Student: The target is a kinase from Oxalobacteraceae: MEAIIFIGLQASGKSTFFKEHFFNSHLRVSNDLLKTKNRQQRLLDFCFDTSMPFVIDNTNPTRKIRASYLEQIKARQWPVIAYYFKTDLDRALAWNSQRQGKDLVPKVGILDTHRKLKIPDDDEGFDRLYYVDLIDGKLTATDWKK

The starting design is an 87-residue minibinder: SIEQLRRDYREAMKMLRKVLRKMKENGAPQEDIEDLEDIAKSLEEQWREAEGNAVAMKRVVMRVLGMIAVFGNDEMEWDVKFRRKVQ

Here is the predicted structure of the unmutated complex.
Amino acid sequence: MEAIIFIGLQASGKSTFFKEHFFNSHLRVSNDLLKTKNRQQRLLDFCFDTSMPFVIDNTNPTRKIRASYLEQIKARQWPVIAYYFKTDLDRALAWNSQRQGKDLVPKVGILDTHRKLKIPDDDEGFDRLYYVDLIDGKLTATDWKK
Amino acid sequence: SIEQLRRDYREAMKMLRKVLRKMKENGAPQEDIEDLEDIAKSLEEQWREAEGNAVAMKRVVMRVLGMIAVFGNDEMEWDVKFRRKVQ
Repeated sequence: MEAIIFIGLQASGKSTFFKEHFFNSHLRVSNDLLKTKNRQQRLLDFCFDTSMPFVIDNTNPTRKIRASYLEQIKARQWPVIAYYFKTDLDRALAWNSQRQGKDLVPKVGILDTHRKLKIPDDDEGFDRLYYVDLIDGKLTATDWKK
Repeated sequence: SIEQLRRDYREAMKMLRKVLRKMKENGAPQEDIEDLEDIAKSLEEQWREAEGNAVAMKRVVMRVLGMIAVFGNDEMEWDVKFRRKVQ
């Protein structure tokens, strides 16, 4: 039993990080795959019912959005771990510009997420909070520093 | 075991295809049908890559079960049966 919340801009490396570290151990709950809140909630309920670890692979920019997930996770007394992906707007825009088809996000959407994004904090109720940045060409998680 | 995971995958995929058939019969929106068809193709590809790796195979089985729970209406009986097996 383990719940993971990703936090970061579109095109900040969340899906790549998921595939590298969680693909074989966690189910991915994301708007990209499921498209509606109802479908995402049904998959969350499945994970809780089966004790299946999961990653909420969305932008999750505000404390209010993160709290809505935390409420469900904490009610079941599951460990909750957050990964904050460094906000680097120029890099996110550059990486997004290399995407094709349905994966390409309109620039205005990335800018809107950037405007709304609140950097997470230890007081939100995570059991662990990690910082993710590109180090020597590899997305690397380190302990959160206050 | 590897052989049990193969049986679980076949049984889960059979149920996923049944969900798809019922969606078509019941006149579900075409976009929902296409979404599930695309998901099913992706799961088949993931399975081929996972074959021989029990950890990866189990996660593909769980992904199939998760998609049945998301799209299915008859999953209560199936869900109870498969949850017991994979837990």

Where do they meet?

Tutor: The target offers a hydrophobic patch, including L27, L34, L43, F46 and M52, bordered by charged K35, R39, R42 and D49. Binder helix 3 lies across it, helix 2 brings acidic residues to target K35 and R39, and helix 4 reaches target D49 and T50. These structures are modelled, so every binding effect is a prediction, not a measurement.

Student: What impact do G66A and M67Q together have on binding strength?

Tutor: Predicted binding strength falls sharply. Binder A66 gains packing against target F46, but Q67 loses methionine's contacts with target L34 and L43. A polar amide probably suits those leucines poorly, though either mutation could be responsible. The starting design remains the parent, the best so far.

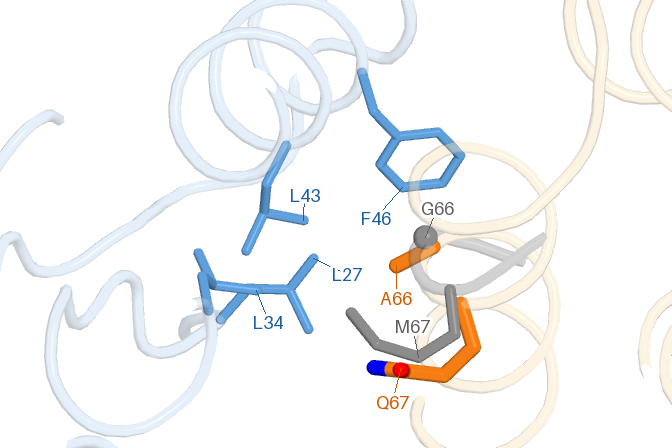
G66A and M67Q near target L27, L34, L43 and F46, with old side chains gray, new ones orange and target residues blue. Here and below, any dashes link polar atoms that lie close in one sampled model; only those that persist from model to model count as bonds in the text.

Student: Would R83G help or hurt the interaction?

Tutor: Help, the models suggest. Binder R83 packs against target D49 and T50 and forms a salt bridge with D49, whereas glycine only grazes T50. However, binder V80 now meets target D49, and binder R84 hydrogen-bonds to that residue's backbone and rests against target T50. Removing bulk may let helix 4 settle better. This mutant becomes the parent.

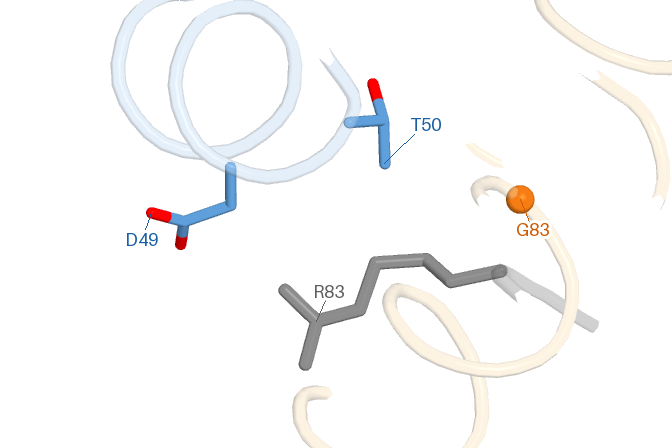
R83G beside target D49 and T50.

Student: With V70E, is binding tightened or loosened?

Tutor: Greatly loosened, by the look of the prediction. Binder V70 sits against target R39 and L43, with a backbone hydrogen bond to target R42. The mutant cannot be placed reliably. Despite the nearby arginines, burying a carboxylate here is probably costly.

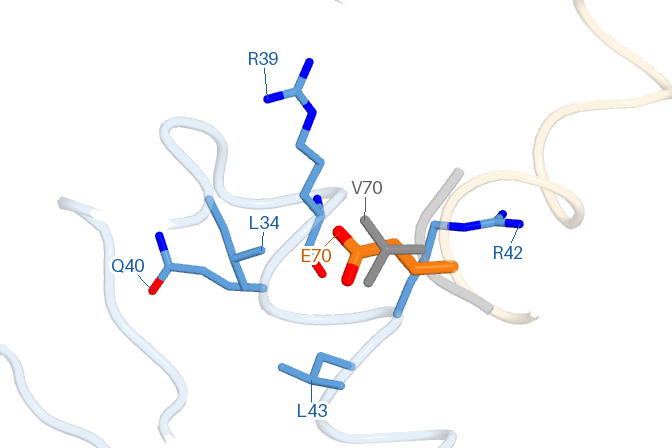
V70E laid onto the parent's pose, among target L34, R39, R42 and L43.

Student: Tell me whether M62F with F71L affects binding.

Tutor: It seems to: predicted binding weakens greatly. In the parent, M62 contacts target F46 and M52, and F71 lies against target R39. No trustworthy pose emerges for the mutant. Both replacements are hydrophobic, so shape may matter, but their effects cannot be separated.

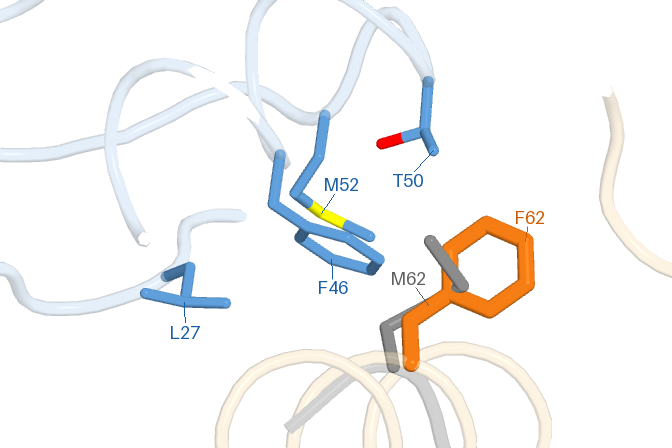
M62F near target L27, F46, T50 and M52.

Student: Would you expect V55L to destabilise the complex?

Tutor: Yes, that is the prediction. Valine packs against target N24, which leucine hardly reaches. Binder W78 gains contact with target F46, but hydrogen bonds from binder A69 to target R42 and binder R84 to target D49 disappear. The longer side chain may shift how the binder sits.

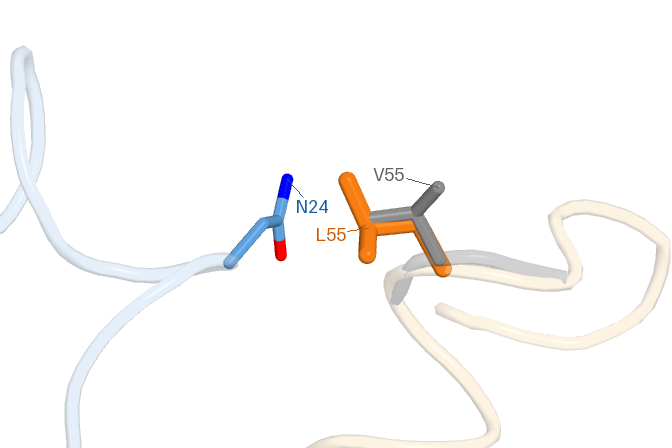
V55L beside target N24.

Student: What's the binding verdict on N73H with R84I?

Tutor: Unfavorable: much weaker predicted binding. Binder residue 73 only brushes target R42 either way. Binder I84 packs against target F46 and T50 but loses arginine's hydrogen bond to the target D49 backbone. Binder A69 and G72 also lose their backbone bonds to target R42. The new packing apparently cannot compensate.

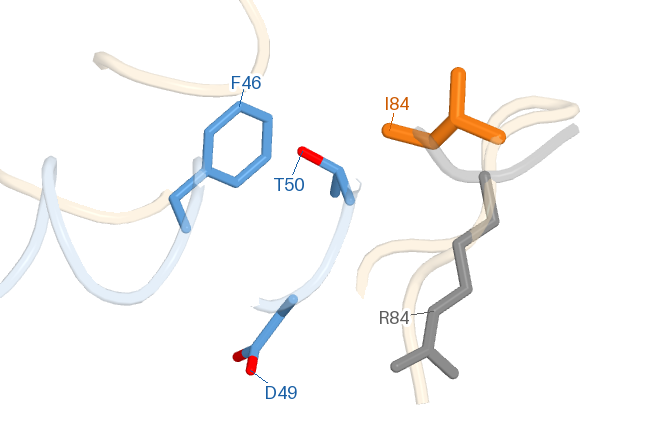
R84I near target F46, D49 and T50.

Student: How do M62Y and V70G change binding strength?

Tutor: It is predicted to drop steeply, and the pose is uncertain. Glycine removes the side chain that meets target R39 and L43, while tyrosine puts a rigid, polar-tipped ring where methionine meets target F46 and M52. Either could spoil the fit.

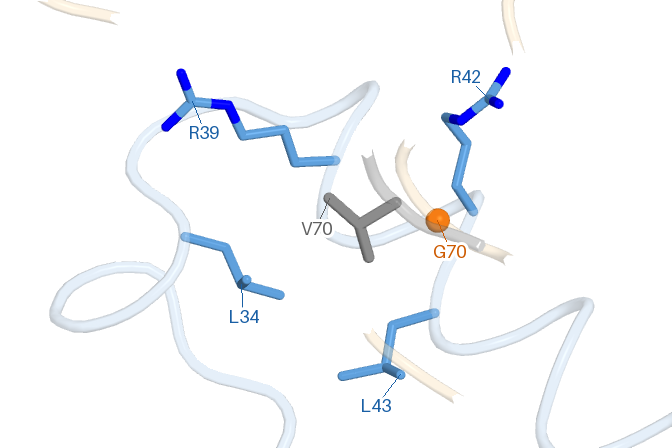
V70G laid onto the parent's pose, among target L34, R39, R42 and L43.

Student: Would D32Y with A56H help or hurt?

Tutor: Hurt badly, in the models. Binder H56 gains packing and a hydrogen bond with target N24, which alanine scarcely touches. But tyrosine gives up binder D32's salt bridge with target R39, and binder A69 and G72 lose their bonds to target R42. Those losses plausibly outweigh the gain.

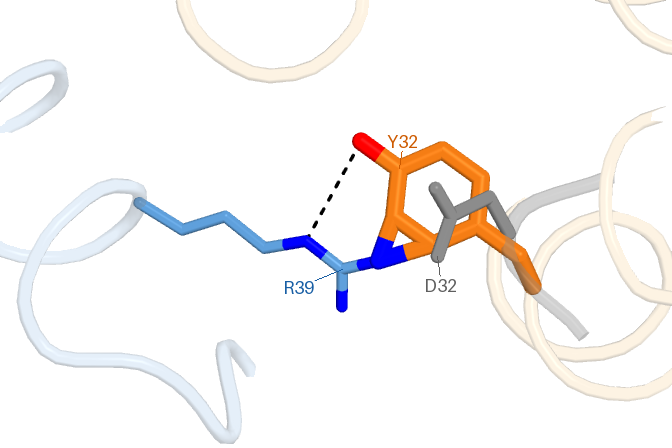
D32Y beside target R39.

Student: Does R84T tighten or loosen binding?

Tutor: It loosens predicted binding greatly. Threonine makes no lasting contact, so arginine's hydrogen bond to the target D49 backbone and its packing against target T50 vanish. Binder V80 also leaves target D49. As with isoleucine, the side chain probably lacks the reach to donate that bond.

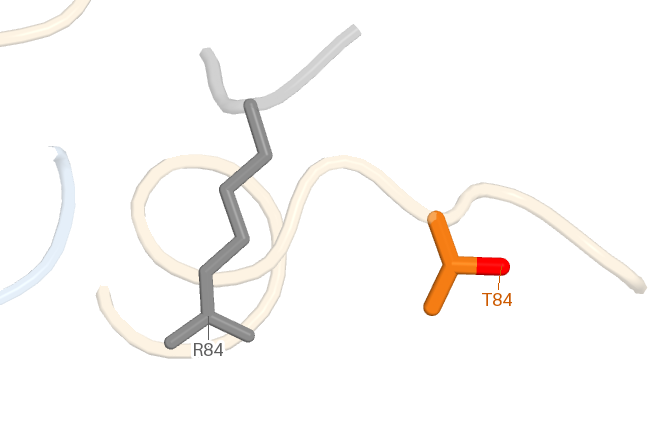
R84T, with the parent laid onto the mutant's pose.

Student: Do R59A and G83A together affect binding?

Tutor: They seem to: predicted binding improves. Binder A59 keeps contact with target N24 but loses arginine's hydrogen bonds to the target N24 and S25 backbones and its packing against S25 and M52. Binder A83 now packs against target F46 and T50. Its methyl may fill space that glycine leaves empty and arginine overfills, though neither mutation can be credited alone. Both pass into the new parent.

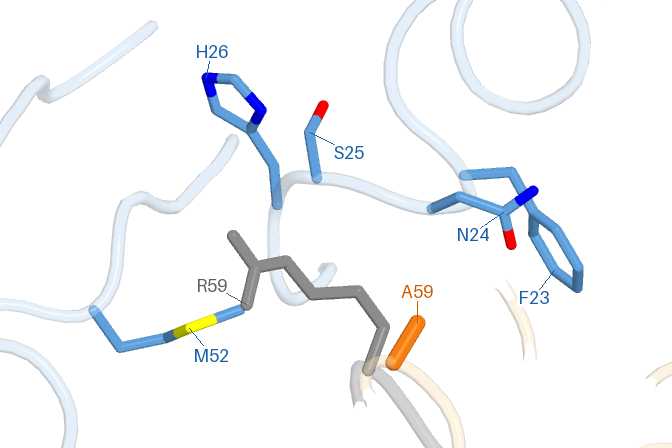
R59A near target F23, N24, S25 and M52.

Student: Would you expect R63A to destabilise the complex?

Tutor: Yes, the modelled complex is less stable. Binder R63 hydrogen-bonds to the target F23 backbone and lies against target F23 and L27, while alanine merely skims L27. Arginine seems useful here for both its polar tip and its long hydrocarbon stem.

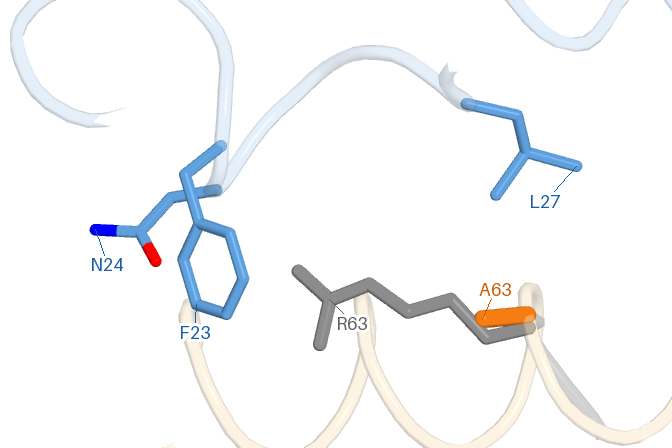
R63A near target F23, N24 and L27.

Student: What's the verdict on E34K?

Tutor: Unfavorable: weaker predicted binding. Neither side chain contacts the target steadily, and although binder G72 loses its backbone bond to target R42, the contacts offer no clear explanation. Added positive charge may be unwelcome near target K35 and R39.

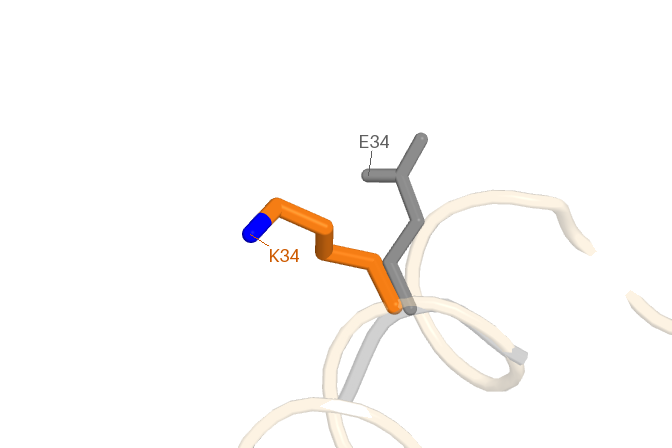
E34K on the binder.

Student: Identify the impact of E31D on binding strength.

Tutor: Predicted strength is essentially unaffected. The shorter aspartate loses binder E31's salt bridge with target K35, suggesting that this pairing contributes little. The parent keeps E31.

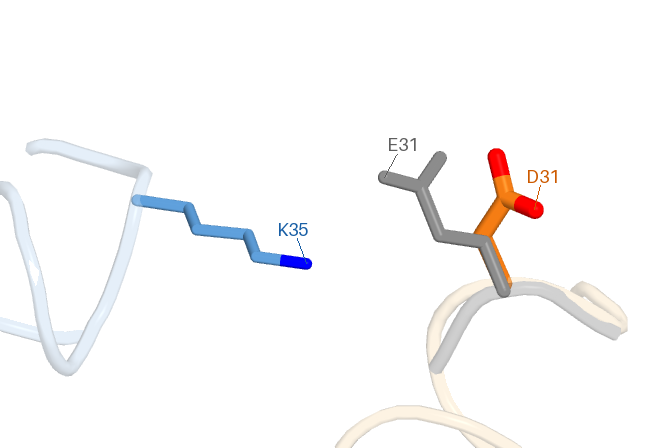
E31D beside target K35.

Student: Would E31Q with G66I help or hurt?

Tutor: Hurt, by a wide predicted margin. Binder Q31 loses the bridge to target K35. Binder I66 packs against target L27, L43 and F46, where glycine makes only glancing contact, but binder R63 loses target L27 and binder M67 loses target L34. Since E31D sheds the same bridge harmlessly, crowding at position 66 is the likelier cause.

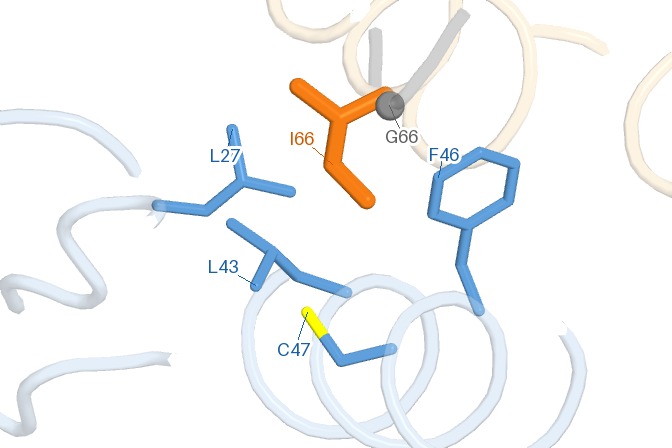
G66I among target L27, L43, F46 and C47.

Student: With G66F, is binding tightened or loosened?

Tutor: Much loosened, going by the models. The ring reaches target L27 and L43, but binder D35 loses its packing against target K35 and R39 and its salt bridge with R39. Glycine probably permits a close approach that bulk obstructs.

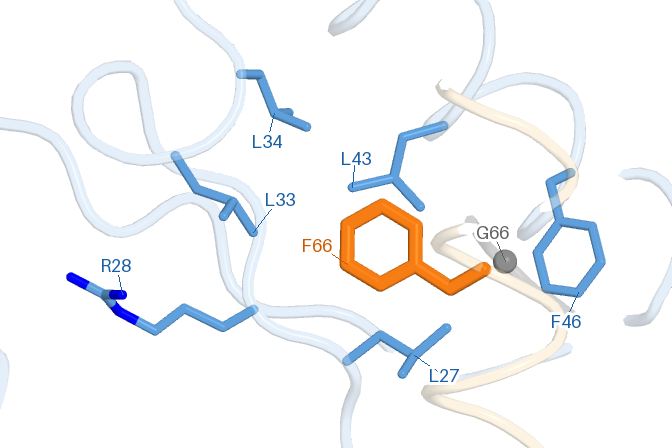
G66F among target L27, L34, L43 and F46.

Student: Tell me whether D79A affects binding.

Tutor: It doesn't appear to in the predictions. Alanine loses most of aspartate's contact with target F46. Binder V80 picks up that residue, binder M76 meets target R42, and binder Q87 hydrogen-bonds to the target T50 backbone, perhaps compensating. The parent keeps D79.

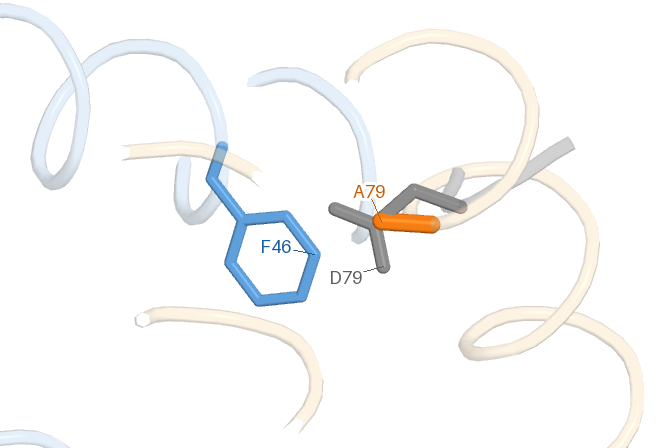
D79A beside target F46.

Student: Which design ranks highest overall?

Tutor: The one carrying R59A and R83A, the latter by way of glycine. It is predicted to bind far better than the start, with a confidently modelled interface: SIEQLRRDYREAMKMLRKVLRKMKENGAPQEDIEDLEDIAKSLEEQWREAEGNAVAMKAVVMRVLGMIAVFGNDEMEWDVKFARKVQ

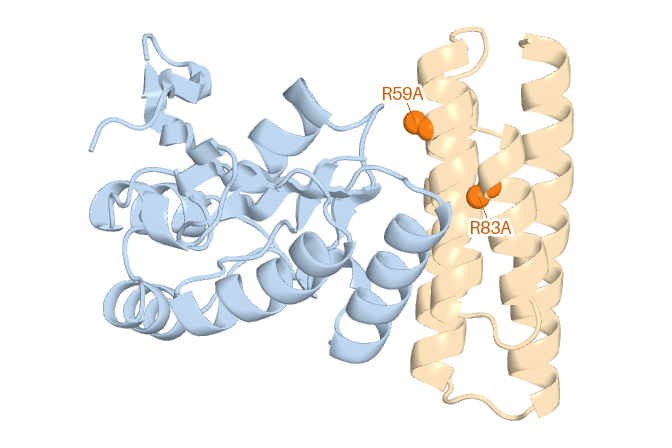
The final complex, with the target pale blue, the binder pale orange, and the side chains from R59A and R83A as orange spheres.

Student: So what does this target want from a binder?

Tutor: The predictions favor a closely fitting hydrophobic face on helix 3: binder M62, L65 and A69 against target F46, and binder M67 and V70 against target L34 and L43, with glycine at 66 and a small residue at 83 on helix 4. Around this core, they favor arginines at binder 63 and 84 to reach the backbones of target F23 and D49, and acidic binder D32 and D35 facing the target's basic R39 and K35. The backbone bonds from binder A69, V70 and G72 to target R42 also look worth preserving.

They disfavor bulk at binder 66, a negative charge at 70, lysine at 34, leucine at 55 and shorter side chains at 63 or 84. Aromatics at 62 are suspect too, although they appear only alongside other mutations.